Scientist: The target is a ferredoxin from Methanoregula sp., possibly one domain of it: MKVTIDRMQCVSCGSCWDTCPILFVQNAEDSFSEIVPEYQEKGDPATSIILPDTIDCARDAADLCPAAIITIVE

The starting nanobody is: QVQLQESGGGLVQAGGSLRLSCAASGRIYSIYQMGWYRQAPGKEREFVATIRDSGRANYADSVKGRFTISRDNAKNTVYLQMNSLKPEDTAVYYCAAVLEEPVDYHRHRRKFSVYWGQGTQVTVSS

A model of the two together, with the target as the first chain:
Amino acid sequence: MKVTIDRMQCVSCGSCWDTCPILFVQNAEDSFSEIVPEYQEKGDPATSIILPDTIDCARDAADLCPAAIITIVE
Amino acid sequence: QVQLQESGGGLVQAGGSLRLSCAASGRIYSIYQMGWYRQAPGKEREFVATIRDSGRANYADSVKGRFTISRDNAKNTVYLQMNSLKPEDTAVYYCAAVLEEPVDYHRHRRKFSVYWGQGTQVTVSS
């Protein structure tokens, strides 16, 4: 499972980092959602590496995002 | 169906003030958050300010102390008072509203939708 964020459409509501804090954090510079550094693919704040099975809250975060900007790639 | 209409943009000299308004209309159950975002030519859209249904406001560092967000819940309207304007504040300003949906019996969590306005131009001359 791999996760992507269309960060430029983020409304900074906090749903993703409240739902799945192990994977999502608010970027301090632009206030948009980003993948936590540990799970970023090549340092890309919008793209995760292939995630371990223990990070199942990502599906809930994508489902609850009001802007529908979080995509799960199987 | 929900629409957002921005108003209050225009041309102003540096050091001047403008007040933006954004009115939400249509089928609205509840407005959780309203906010302002801006995009200058050739730049990425950036966060400006948000205000929750609780009244809690949040601001980008670049506008703190100069801009004030407020909301009138009876009119489903958000305002952005912009003081001490600088040429670098020149941008198209977009309103966004995060609306809460009615509770679904099969879900344990709140569900939200986002609507965007068309944008209003703010130009600050030196």
């Amino acid at each position: 499972m791999k996760v992507t964020i269309d960060r430029m459409q983020c409304v900074s509501c906090g749903s993703c980092w409240d739902t799945c804090p192990i994977l999502f954090v608010q970027n301090a510079e632009d206030s948009f959602s980003e993948i936590v550094p540990e799970y970023q693919e090549k340092g890309d704040p919008a793209t995760s590496i292939i995630l371990p099975d223990t990070i199942d809250c990502a599906r809930d975060a994508a489902d609850l995002c009001p802007a529908a900007i979080i995509t799960i790639v199987e | 169906q929900v629409q957002l209409q921005e108003s209050g943009g225009g041309l102003v000299q540096a050091g001047g003030s403008l007040r933006l308004s954004c009115a939400a209309s249509g089928r609205i159950y509840s407005i959780y958050q309203m906010g302002w975002y801006r995009q200058a030519p050739g730049k990425e859209r950036e966060f400006v300010a948000t205000i929750r249904d609780s009244g809690r406001a949040n601001y980008a560092d670049s506008v703190k102390g100069r801009f004030t967000i407020s909301r009138d819940n009876a009119k489903n309207t958000v305002y952005l008072q912009m003081n001490s304007l600088k040429p670098e504040d020149t941008a198209v300003y977009y309103c966004a509203a995060v609306l809460e949906e009615p509770v679904d019996y099969h879900r344990h969590r709140r569900k939200f939708s986002v609507y965007w306005g068309q944008g209003t131009q703010v130009t600050v001359s030196s």

How does it sit on the target?

Colleague: It has no reliable placement. All structures and effects here are computed, by comparing predicted interfaces, rather than measured. Numbering runs sequentially along each chain, without an antibody scheme, and residues are the binder's unless marked as the target's.

Scientist: The first step combines R52Y in CDR2 with R107N and V114W in CDR3. What happens?

Colleague: The design is predicted to bind worse. It loses two positive charges and gains two aromatic rings, but neither version settles on the target, so contacts offer no explanation.

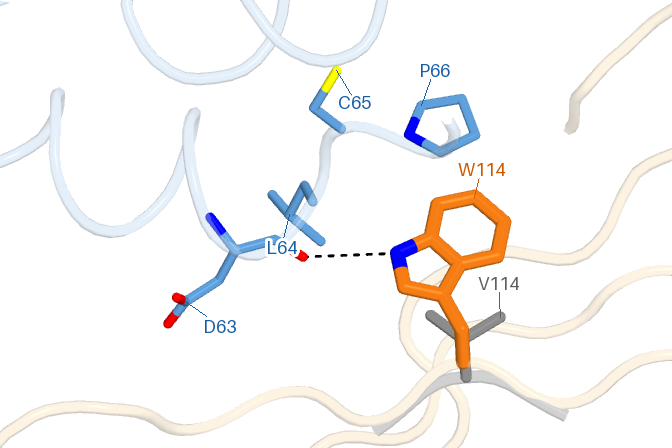
V114W near target D63, L64, C65 and P66, with the old binder overlaid on the new pose, the old side chain gray, the new orange and target residues blue. The close-ups each come from a single predicted structure, whose polar contacts are dashed; only those that persist from model to model count as bonds in the text.

Scientist: What about S54D in CDR2 with H106P in CDR3?

Colleague: Predicted affinity is essentially unchanged. Adding an acid and a backbone-restricting proline leaves the placement uncertain. The starting design remains the template, the best so far, on which each step builds.

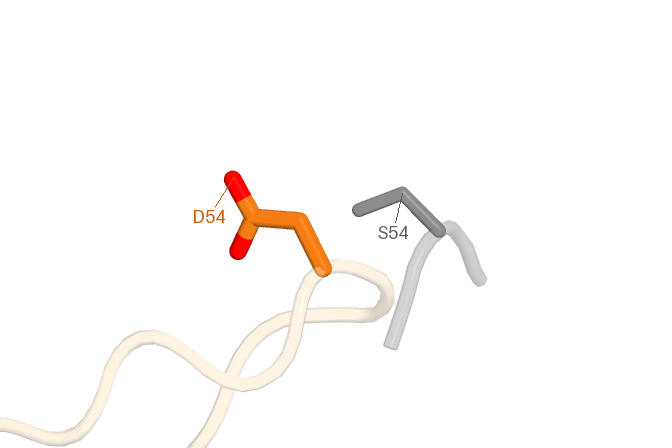
S54D, with no target residue close enough to draw.

Scientist: And R52F alone, exchanging a charge for a hydrophobic ring?

Colleague: It is predicted to bind about as well, still without a definite position. The template keeps arginine.

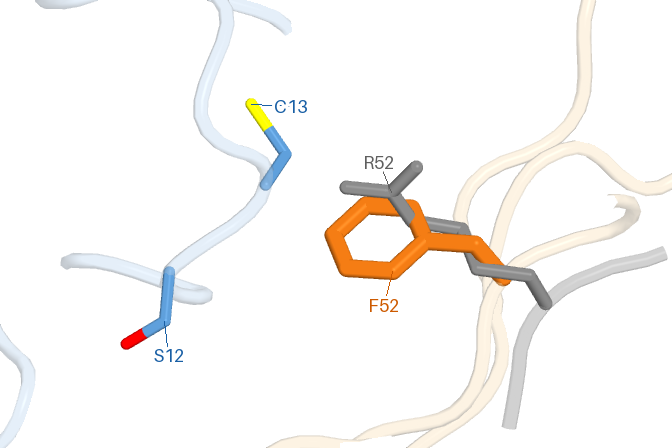
R52F beside target S12 and C13.

Scientist: Suppose CDR3 takes V98K, R109W and S113F.

Colleague: That is a poorer predicted binder. The loop's charge shifts and its bulk grows, but without a dependable pose the cause is unclear.

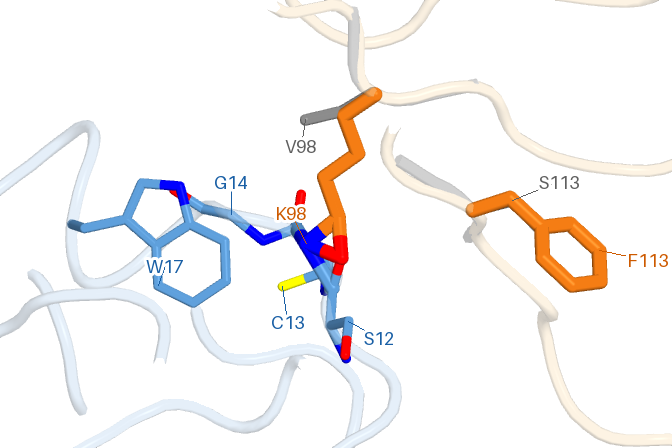
V98K and S113F near target S12, C13, G14 and W17, with the old binder overlaid on the new pose.

Scientist: What does Q33W do in CDR1?

Colleague: Predicted affinity decreases. The placement stays unresolved, though this single mutation suggests that a large indole suits the position less than a slender polar amide.

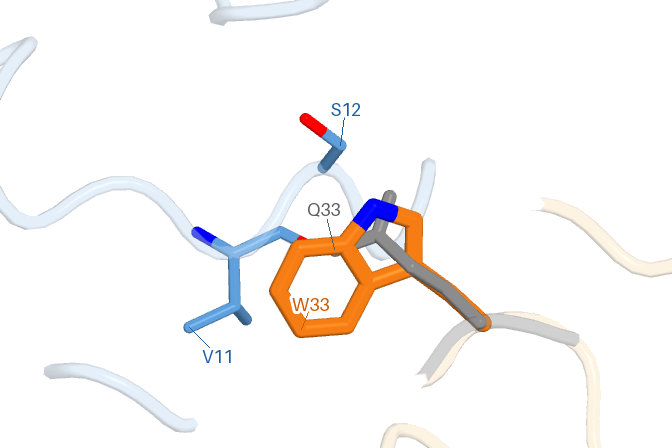
Q33W near target V11 and S12, with the old binder overlaid on the new pose.

Scientist: Next come N58Q in CDR2 and F112R and S113R in CDR3, where the old residues have no assignable contacts.

Colleague: This is expected to be a far stronger binder, and it becomes the template. A defined pose appears: Q58 hydrogen-bonds to target Q26, R112 rests against target P66, and R113 grazes that proline. Glutamine's extra methylene may give its amide the necessary reach, and positive charge may suit this acidic target, but the contributions cannot be separated.

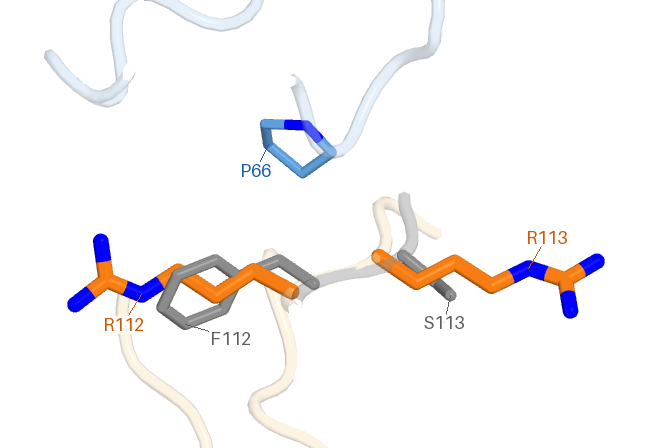
F112R and S113R beside target P66.

Scientist: R112A then shortens the side chain resting on target P66. How does that fare?

Colleague: Predicted affinity increases, and alanine is carried forward. A112 only brushes the proline, but framework Y37 gains contact with target F32. Removing a long side chain probably lets the surrounding surfaces fit more closely.

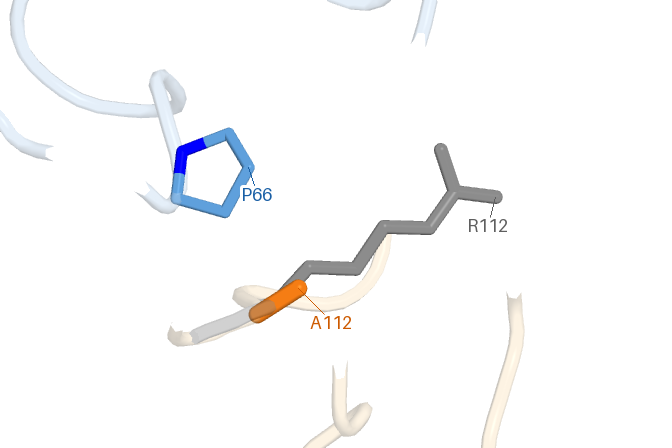
R112A beside target P66.

Scientist: Now A57I and R113Y. A57 in CDR2 has no consistent target contact, while R113 grazes target P66.

Colleague: The pair is predicted to bind better and joins the template. I57 still has no regular partner, and Y113 only skims target P66. Elsewhere, R52 gains a hydrogen bond to the backbone of target S12, K111 gains one to the backbone of target D63, and A112 settles against target P66. The benefit looks indirect, perhaps through loop positioning, and could come from either mutation.

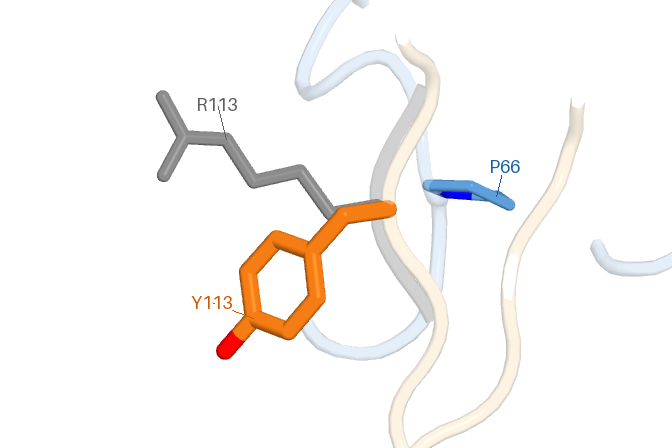
R113Y beside target P66.

Scientist: R52 hydrogen-bonds to the backbone of target S12 and C13, and R109 leans on target L64. What follows from R52T with R109N?

Colleague: Predicted affinity holds about level, and the template stays. Neither shorter polar residue keeps a steady target contact. The arginines' interactions may therefore be dispensable, perhaps because immobilizing and desolvating long charged side chains offsets what they contribute.

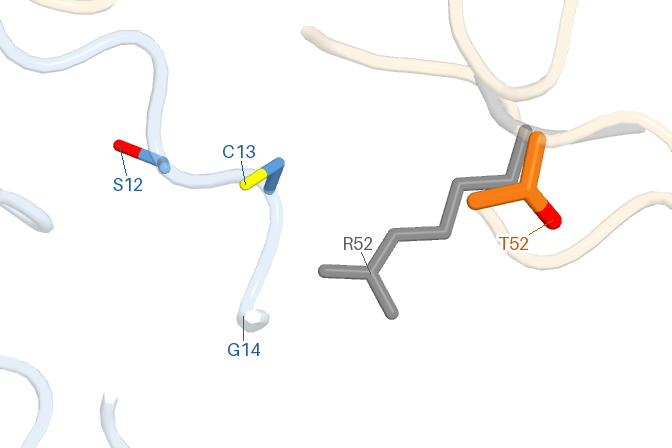
R52T beside target S12, C13 and G14.

Scientist: Consider Q33F, V98Y and R109W. Q33 hydrogen-bonds to the backbone of target V11 and touches target C13, V98 meets target P66, and R109 meets target L64.

Colleague: The result is a far poorer predicted binder, with no reliable placement. Phenylalanine cannot make glutamine's hydrogen bond, and the aromatic rings may crowd the target surface. No single mutation can be blamed.

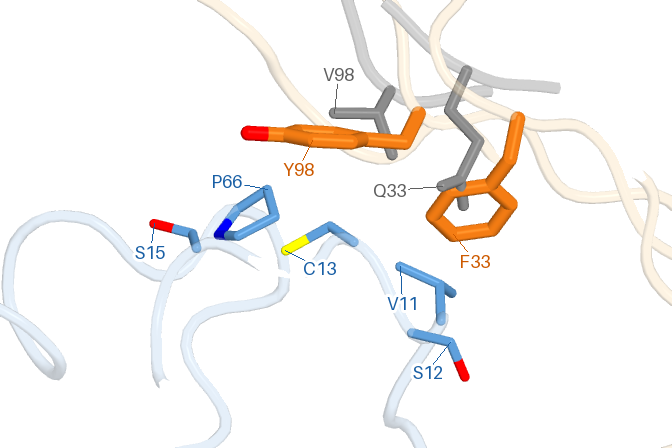
Q33F and V98Y near target V11, S12, C13, S15 and P66.

Scientist: How about R52L with Q58H? R52 bonds to the backbone of target S12 and C13, and Q58 to target Q26.

Colleague: Predicted affinity decreases sharply, and the pose becomes uncertain. Leucine's side chain cannot hydrogen-bond, and histidine presents its polar atoms differently from glutamine. Since the step with threonine tolerates losing R52's bonds, the likelier causes are the change at 58 or a hydrophobic group beside polar backbone.

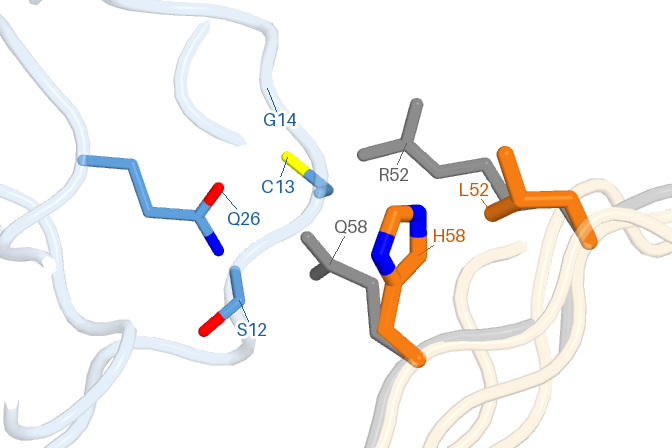
R52L and Q58H overlaid on the template's pose, near target S12, C13, G14 and Q26.

Scientist: Y32 in CDR1 lies against target C13, and A112 against target P66. What do Y32R and A112I give?

Colleague: The variant is expected to be a much weaker binder and has no settled orientation. Losing the ring may remove useful packing, while branched isoleucine may need more room than the proline leaves. Either could account for it.

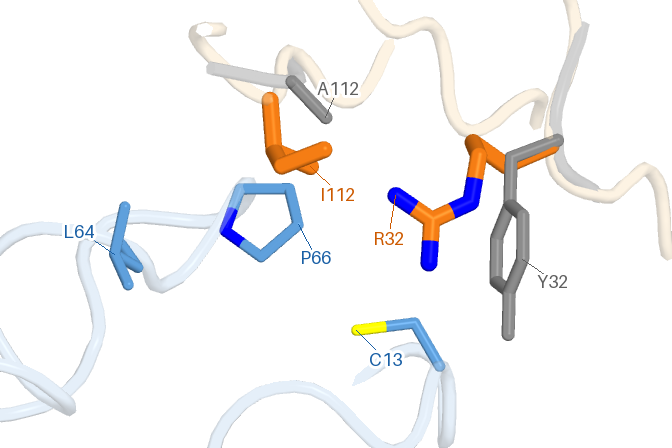
Y32R and A112I overlaid on the template's pose, near target C13, L64 and P66.

Scientist: Take Y32I, A96I and V98L. Y32 contacts target C13, A96 in CDR3 just reaches target V11, and V98 contacts target P66.

Colleague: This design is predicted to bind far worse, and its position cannot be trusted. All the replacements are hydrophobic, so shape is a plausible problem: a flat ring disappears while two compact side chains grow.

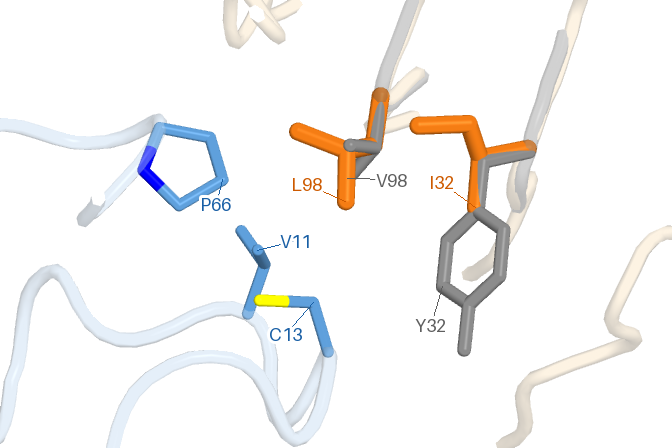
V98L and Y32I overlaid on the template's pose, near target V11, C13 and P66.

Scientist: What about R52S and R109I, replacing the arginines that meet the target's S12 and C13 backbone and its L64?

Colleague: Predicted affinity decreases. Neither new residue holds a target contact, and K111 loses its bond to the backbone of target D63. Threonine and asparagine also give up the direct contacts without a penalty, so this additional loss may explain the difference.

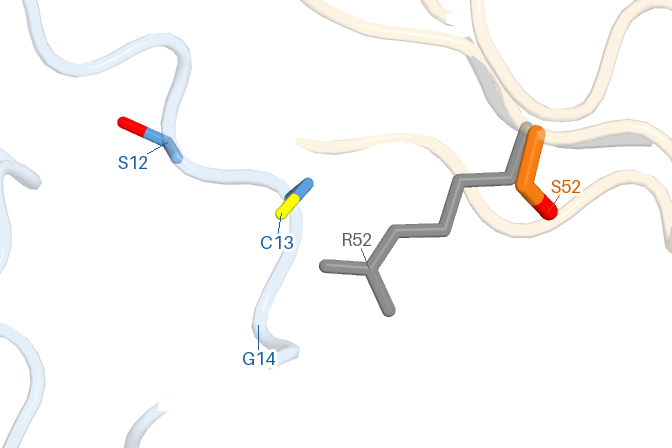
R52S beside target S12, C13 and G14.

Scientist: Then Q58S, K111F and A112I. Q58 bonds to target Q26, K111 to the backbone of target D63, and A112 sits against target P66.

Colleague: It is a much poorer predicted binder, lacking a dependable pose. Serine may be too short to reach glutamine's partner, phenylalanine has no side-chain donor, and isoleucine adds bulk by the proline. Their individual costs are unknown.

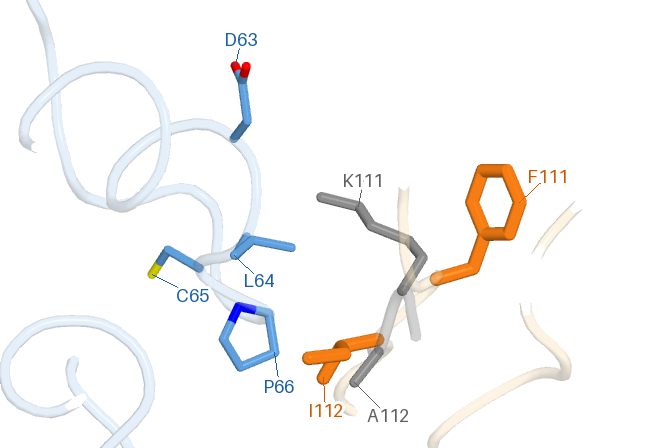
A112I and K111F near target D63, L64, C65 and P66.

Scientist: What does A112L do alone, at that contact with target P66?

Colleague: It is predicted to bind worse. L112 touches target L64 and P66, R110 gains contact with target L64, and R109 trades that leucine for a salt bridge to target D63. However, Y37 leaves target F32, and R52 loses its bond to the backbone of target S12. As with arginine at 112, a larger side chain seems to make local contacts at the expense of the wider fit.

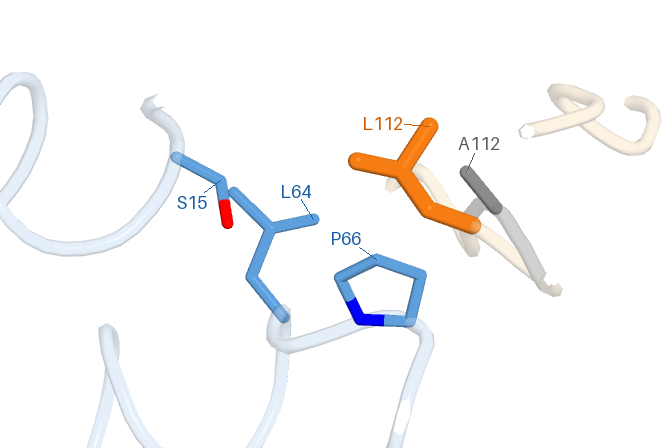
A112L near target S15, L64 and P66.

Scientist: Next are Y32L, Q33W and K111R. Y32 and Q33 touch target C13, while Q33 and K111 bond to the target backbone at V11 and D63, respectively.

Colleague: Predicted affinity decreases greatly, and no clear placement remains. Tryptophan is a suspect because it also lowers predicted binding alone in the starting design. Removing the ring at 32 or reshaping the donor at 111 may contribute too.

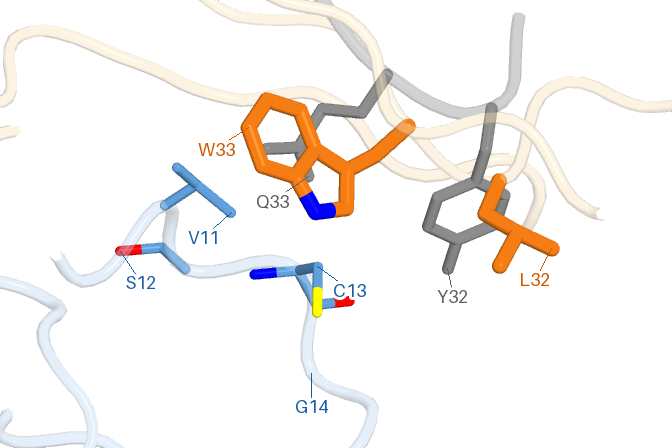
Q33W and Y32L near target V11, S12, C13 and G14.

Scientist: Q58N and Y113S restore two starting residues. Q58 bonds to target Q26, and Y113 skims target P66. What results?

Colleague: The variant is expected to be a weaker binder. N58 has no lasting contact, S113 still brushes target P66, and A112 loses its close fit against that proline. This supports the idea that reach matters at 58, though tyrosine may also help position its neighbor.

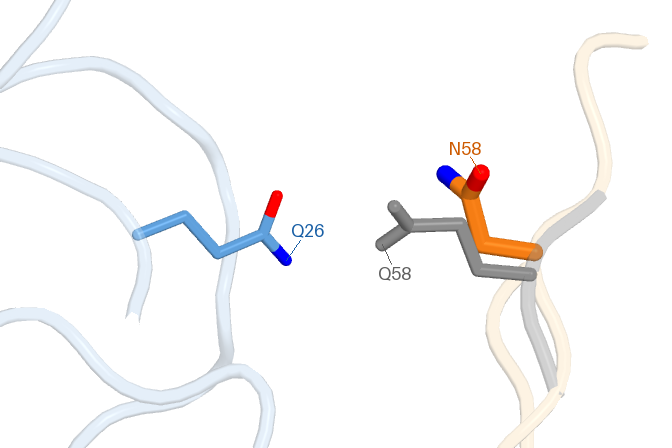
Q58N beside target Q26.

Scientist: And R109V, K111Y and A112V? The old residues meet the target at L64, the D63 backbone and P66, respectively.

Colleague: That combination is predicted to bind far worse, with its orientation unresolved. Removing two positive charges near target D63, replacing lysine's donor and adding a branch at 112 could each disturb CDR3's fit.

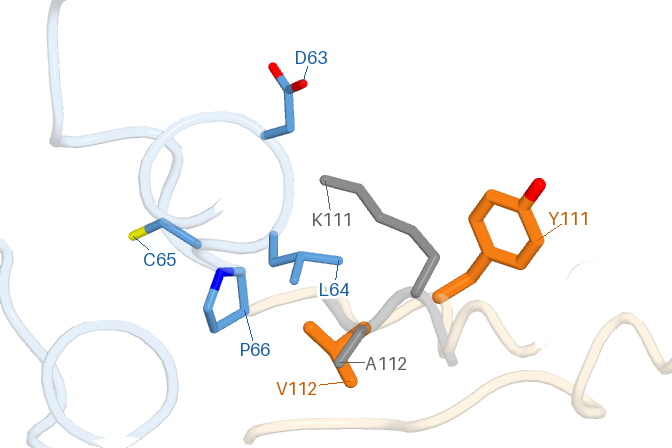
A112V and K111Y near target D63, L64, C65 and P66.

Scientist: Which design is best overall?

Colleague: The template from the eighth step, carrying A57I, N58Q, F112A and S113Y relative to the start. It is predicted to bind far better than the starting design and has a confidently modelled interface.

Its sequence is: QVQLQESGGGLVQAGGSLRLSCAASGRIYSIYQMGWYRQAPGKEREFVATIRDSGRIQYADSVKGRFTISRDNAKNTVYLQMNSLKPEDTAVYYCAAVLEEPVDYHRHRRKAYVYWGQGTQVTVSS

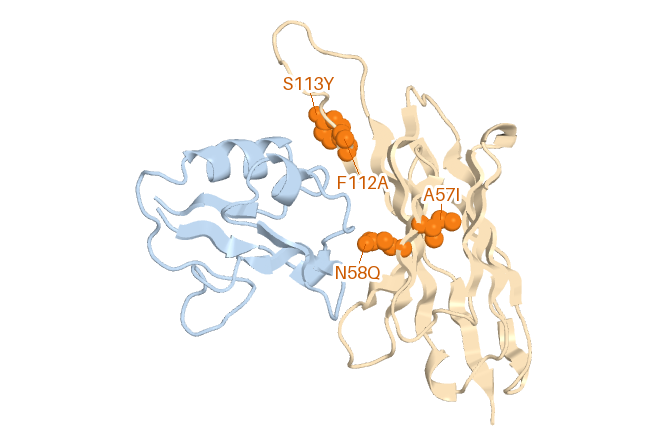
The whole final complex, with the target pale blue, the binder pale orange and side chains that differ from the start as orange spheres.

Scientist: What does this target want from a binder?

Colleague: The predictions favor a close fit over the target's loops at V11 to C13 and P66 to A67. Compact V98, A112 and V114 surround target P66, with V114 also making a backbone-to-backbone hydrogen bond to it. Aromatic side chains supply further packing: Y32 on target C13, framework Y37 and W116 on target V11, and Y37 and F47 on target F32. The framework's role is inferred from the modelled structure alone.

Around that packing, they favor polar side chains with enough reach: glutamine at 58 for target Q26, glutamine at 33 and lysine at 111 for the target backbone, and R107 for a salt bridge to target D63. R52 and R109 appear replaceable, though only the threonine and asparagine pairing keeps predicted affinity level. I57 and Y113 help as a pair despite little direct contact.

The clearest things to avoid, each isolated by a single mutation, are bulk at 112 and tryptophan at 33. Combined mutations also caution, less directly, against enlarging V98 or replacing Y32, Q58 or K111. At 112 especially, the predictions favor a side chain small enough to let the rest of the interface meet the target.